Side-chain swaps in a minibinder against an SRPBCC domain-containing protein

The starting design is an arginine-rich minibinder of 72 residues, in which two short strands lead into a helical body. It has no reliably predicted position on its target, an SRPBCC domain-containing protein from Actinomycetes. Every structure and every effect on binding described here comes from computation, not from experiment.

Target sequence: MPDIRHRVGVYAPQQQVYDTVRTPEGVSKWWMPARGDGEHALEFGDQDEPVLTTRVTELVPGRRVRWECVTGPGEWVGTTITFDFSPGPAAGETVVNFTHADWREPVEFMHHCSTRWGQFLFSLKNGLEHGGWQPVADMPRASSWN

Starting binder sequence: RLLRFRTARGREQTVNERTVRRFEREIAEPGGLESVVRRYGRRTARALARIALRAGLSSEAARERALELLRQ

Each mutant is compared with the parent sequence, meaning the best design up to that point. All swaps are in the binder, and target residues are labelled as such.

Mutant 1. L2M+T14L puts a flexible methionine in the first strand and replaces a threonine in the second with a larger, nonpolar leucine. With the parent sequence unplaced, neither old residue has a known contact. The mutant is predicted to be a poorer binder than the parent sequence. It also lacks a reliable pose, and the loss cannot be assigned to either swap.

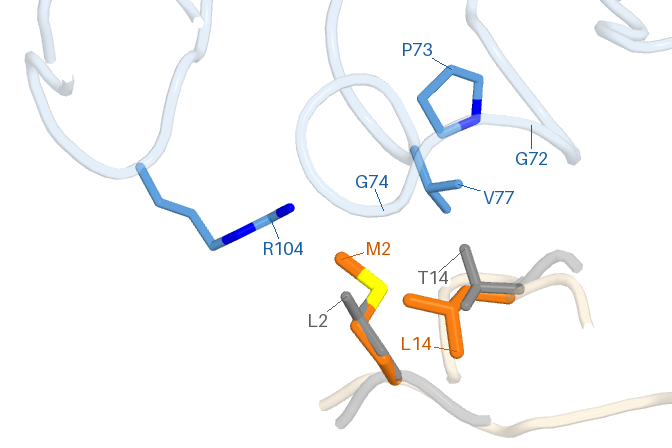
L2M+T14L near target G72, G74 and V77, with old side chains in gray, new ones in orange and target residues in blue. Throughout, dashed lines are the polar contacts of just the one model drawn; some don't hold up in repeat predictions, and the text doesn't count them.

Mutant 2. L2M alone trades a branched side chain, with no established partner, for an unbranched one of similar size. With this swap, predicted binding to the target goes down. The placement stays uncertain, so contacts offer no explanation, but L2M evidently carries a cost without T14L.

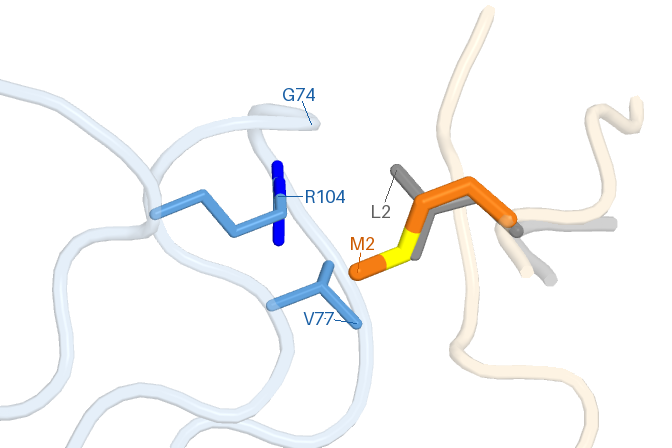
L2M with target G74, V77 and R104.

Mutant 3. F5Y+R46K adds a hydroxyl to a ring in the first strand and exchanges one positive side chain for another in the third helix. Neither F5 nor R46 has a defined contact. The complex is expected to form about as readily as before. No dependable pose emerges from these conservative swaps, and the parent sequence is kept.

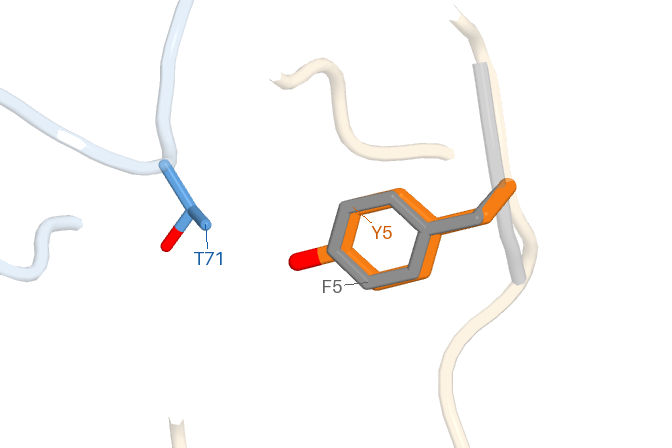
F5Y beside target T71.

Mutant 4. L2M+G41S combines the methionine with a serine in the loop between the second and third helices. What L2 and G41 touch is undetermined. This is likely a poorer binder than the parent sequence, according to the prediction. It remains unplaced, and since L2M is unfavorable by itself, the result says little about the serine.

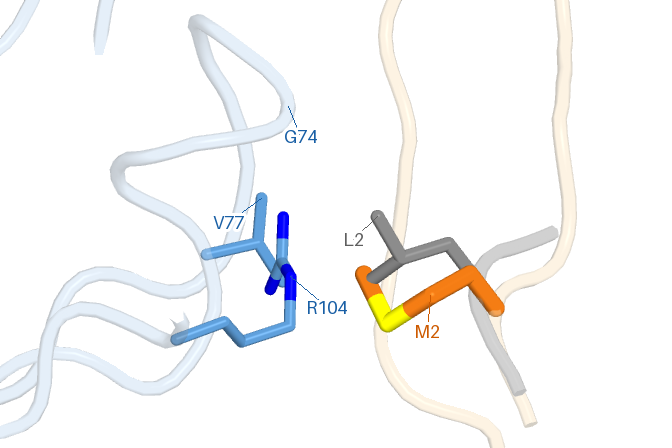
L2M shown against target G74, V77 and R104.

Mutant 5. R9M+Y40A removes a positive charge from the loop between the strands and an aromatic ring from the second helix, neither with an assigned partner. Modelled binding falls when both swaps are made. There is still no trustworthy pose to show whether the charge, the ring or both are missed.

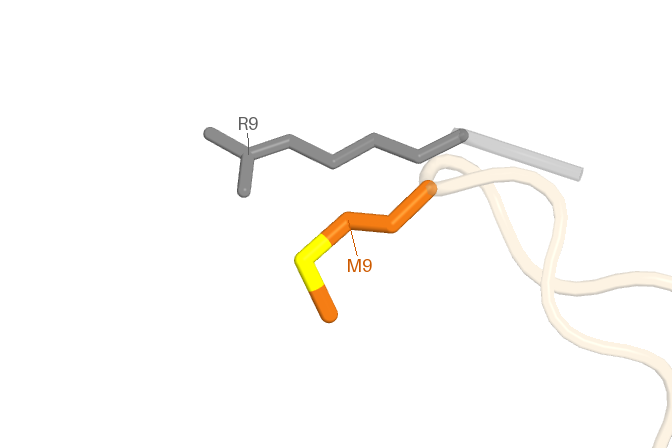
R9M, with the old binder laid onto the new pose and no target residue near enough to draw.

Mutant 6. F5S+R11N places a small polar residue in each strand, replacing a ring and a long charged side chain whose contacts are unknown. The complex is predicted to form less readily. The mutant finds no settled position. Serine and asparagine generally favor strands less than the residues they replace, which may contribute.

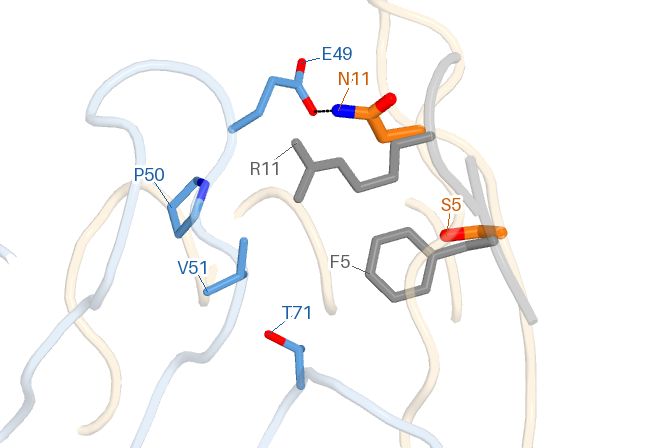
F5S+R11N with target E49, P50, V51 and T71.

Mutant 7. A8R+R9N shifts an arginine one place along the loop between the strands and leaves asparagine behind. Neither old residue has a resolved contact. The mutant is computed to be roughly on par with the parent sequence, which is retained. Net charge is preserved, but without a reliable pose this is weak evidence that the loop tolerates change.

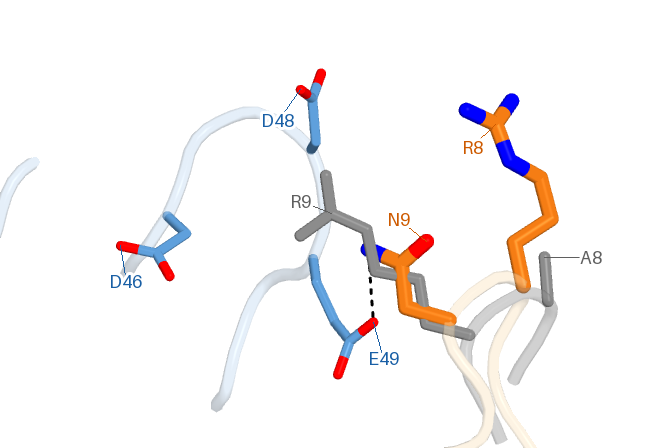
A8R+R9N near target D46, D48 and E49.

Mutant 8. G41D+T44H puts an aspartate just before the third helix and a histidine near its start, in place of small residues with no known partners. With these swaps, expected binding goes down. The binder is again not reliably placed. Added bulk at the junction of the helices could be responsible, although the two effects cannot be separated.

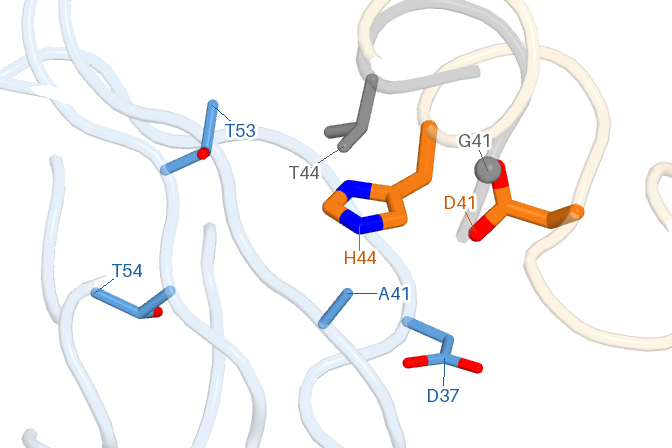
G41D+T44H with target D37, A41, T53 and T54, the old binder laid onto the new pose.

Mutant 9. R43E reverses a charge near the start of the third helix, where the arginine has no established contact. The complex is predicted to form far more readily, and this mutant becomes the parent sequence. The binder now has a well-defined pose. The backbone of binder E43 hydrogen-bonds to target E43, which happens to share its number, and the new residue rests against target D48 and P50.

Charge pairing does not explain the gain, since the glutamate sits among acidic target residues. One possibility is that it stabilizes the helix's first turn, where negative charge is generally favorable, and so helps present the backbone to the target.

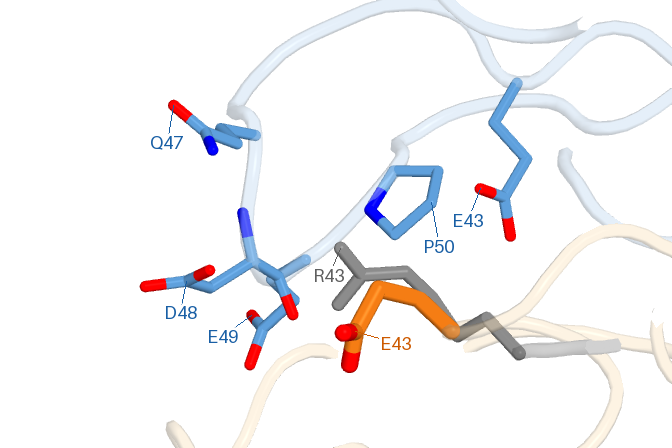
R43E with target E43, Q47, D48, E49 and P50.

Mutant 10. T19S removes a methyl group from the first helix, where T19 only grazes target V70. The prediction is a far poorer binder than the new parent sequence. The defined pose is lost. So light a contact hardly accounts for this, and the methyl may instead support the binder's own packing.

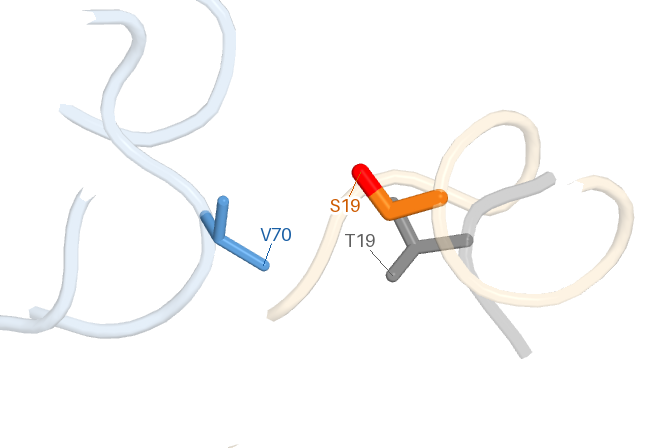
T19S beside target V70.

Mutant 11. L2M+T14L is now made in the parent sequence carrying R43E. Here L2 lies against target V77, while T14 touches target G74 and V77 and forms a hydrogen bond, backbone to backbone, with target G72. Predicted binding drops sharply. The mutant cannot be placed with confidence. Both swaps reshape side chains that meet the same valine, suggesting a close fit there, though their shares are unresolved.

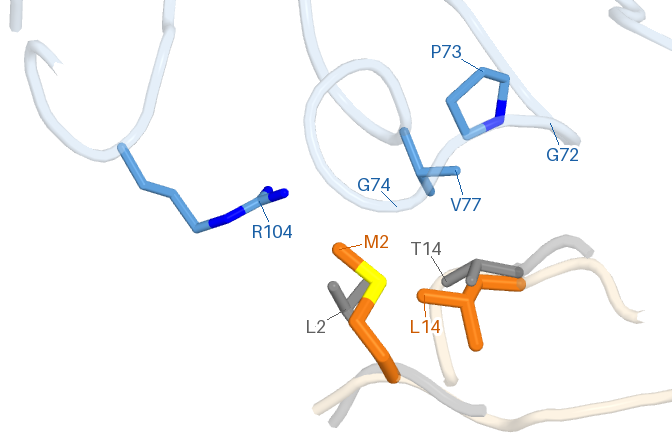
L2M+T14L with target G72, P73, G74, V77 and R104.

Mutant 12. G41S alone adds a small side chain to the loop where G41 brushes target A41 and E43. The complex is expected to form much less readily. No reliable pose survives. Glycine can adopt backbone angles that are costly for other residues, so serine may distort the turn that positions the third helix, or simply crowd the target.

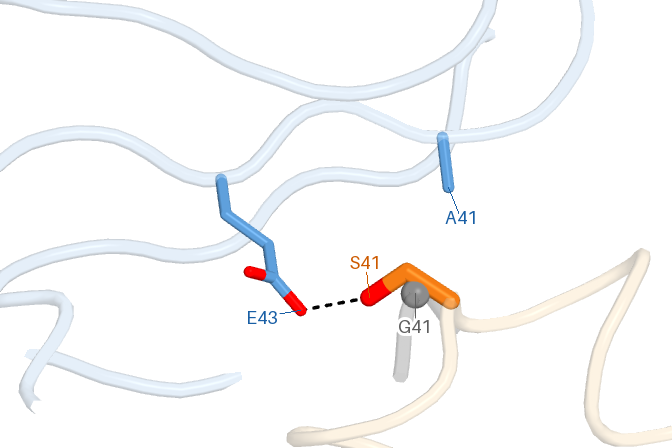
G41S with target A41 and E43.

Mutant 13. L3F+T14L enlarges a residue in each strand. L3 has no lasting contact with the target, whereas T14 bonds to the backbone of target G72 and touches target G74 and V77. This mutant is computed to be a much poorer binder than the parent sequence. Its placement becomes uncertain. T14L recurs from mutants 1 and 11 and is therefore suspect, but L3F could also disturb the fold.

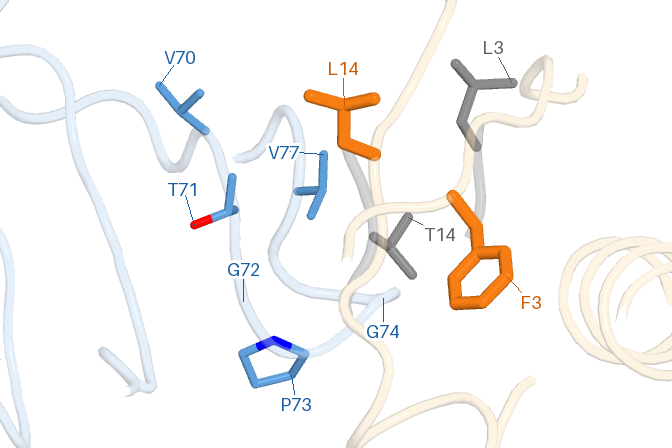
L3F+T14L beside the target stretch from V70 to G74, together with V77.

Mutant 14. L2M+G41S, this time alongside R43E, alters the leucine that rests on target V77 and the glycine that skims target A41 and E43. With the pair in place, modelled binding falls steeply. The pose is no longer dependable. G41S alone is enough to do this, so any further cost of methionine is hidden.

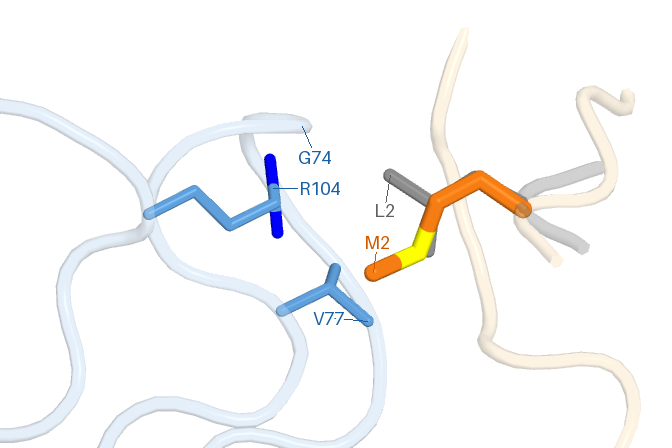
L2M near target G74, V77 and R104.

Mutant 15. T14L alone replaces the threonine that contacts target G72, G74 and V77. The complex is predicted to form far less readily. A pose persists, with L14 keeping the backbone bond to target G72 and the contact with G74 but losing V77. Binder Q13 and V15 gain contacts with target G72 and V70, respectively, while binder R11 leaves target V51 and binder Y40 leaves target V70.

The interface thus appears to shift. Threonine branches close to the backbone, which suits a strand and probably fits this surface better than the longer leucine. A more hydrophobic residue does not necessarily pack better.

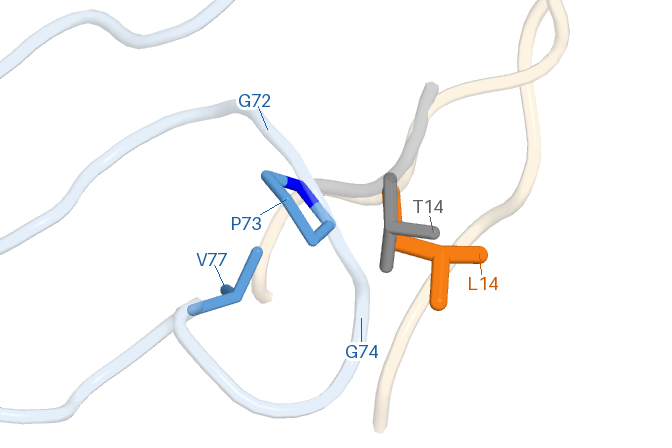
T14L with target G72, P73, G74 and V77.

Mutant 16. R4E+G41S reverses a charge in the first strand and adds serine to the loop between helices. R4 makes no persistent target contact, and G41 lightly meets target A41 and E43. Expected binding goes down by a large margin. The binder loses its defined position, as with G41S alone. R4E provides no rescue, and its own effect is unknown.

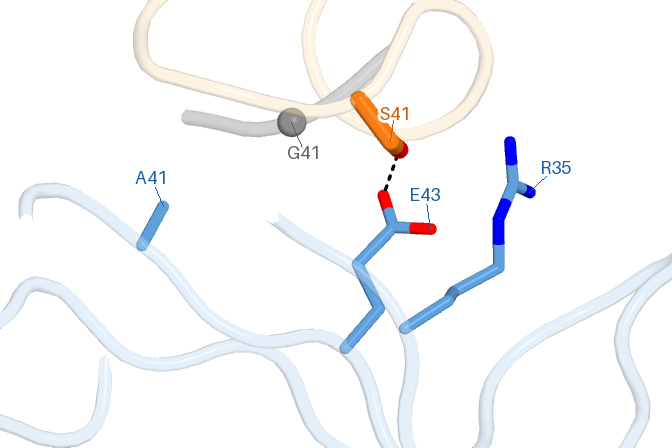
G41S with target R35, A41 and E43.

Mutant 17. L57A shortens a loop residue after the third helix that has no stable contact with the target. The mutant is predicted to be a far poorer binder than the parent sequence. A57 likewise stays off the target, but binder E43 loses its contact with target D48. The leucine plausibly helps hold the helical body together, so that removing it alters the interface from a distance.

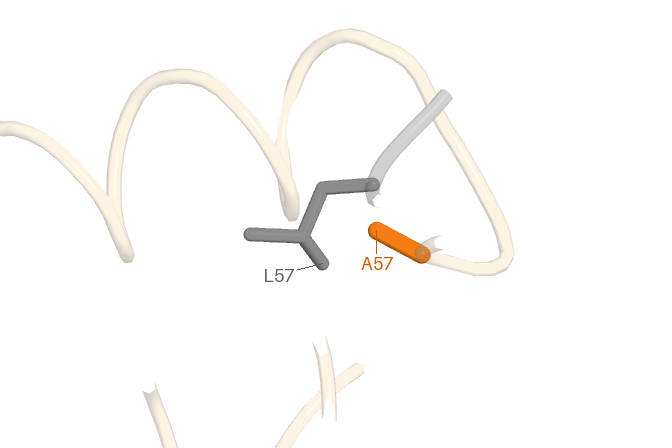
L57A, with no target residue close enough to be drawn.

Mutant 18. F5Y+R46K is made in the parent sequence carrying R43E, where F5 lies against target T71 and R46 has no sustained target contact. With these swaps, predicted binding goes up, and both are carried forward. Y5 touches target T71 only lightly, and K46 remains off the target. Binder Q13, however, gains a hydrogen bond to the backbone of target V51 and a contact with target G72.

The benefit may come from a small adjustment of the paired strands, but neither swap can be credited alone. The same pair makes no clear difference in mutant 3, which suggests that it helps only once the binder is seated.

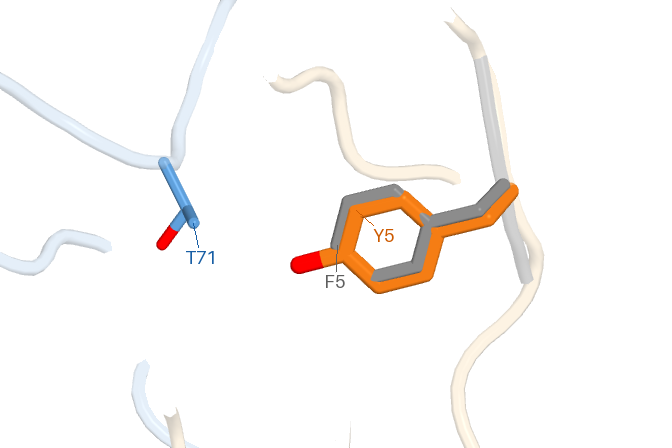
F5Y next to target T71.

The best design overall is mutant 18, which carries F5Y+R43E+R46K. It has a confidently modelled interface and is predicted to bind far better than the starting design.

Final binder sequence: RLLRYRTARGREQTVNERTVRRFEREIAEPGGLESVVRRYGRETAKALARIALRAGLSSEAARERALELLRQ

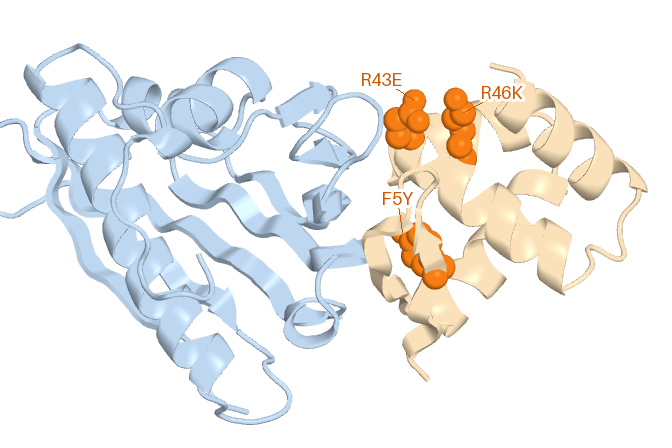
The whole final complex, with the target in pale blue, the binder in pale orange and the side chains that differ from the start as orange spheres.

The predictions favor a binder whose strands fit closely against target G72, G74 and V77. Binder T14 supplies the backbone bond and a compact branched side chain, and binder L2 adds nonpolar contact beside it. Binder V15 meets target T71, while Q13 reaches the backbone of target P50 and V51 with its polar side chain.

At the target's acidic loop, the model pairs binder R9 with target D46 and D48, and binder R11 with target E49, through salt bridges. Binder T7 also hydrogen-bonds to target E49. Long positive side chains and a small hydroxyl therefore appear suitable here, although no single swap tests them.

On the helical side, the predictions favor glycine at binder position 41 and glutamate over arginine at 43. The backbones of binder E43 and T44 hydrogen-bond to target E43, as does the T44 hydroxyl. The ring of binder Y40 lies on target R55 and V70, and binder R38 rests on target H40. Binder R22 and R39 sit near the like-charged target R55, a possible liability that remains untested. Y5 and K46 are favored as a pair.

The swaps that the predictions count against are leucine at binder position 14, serine at 19 or 41, alanine at 57 and, on weaker evidence, methionine at 2. Several of these positions touch the target little or not at all, so the modelled interface seems to need the residues that shape the binder as well as those that make the contacts.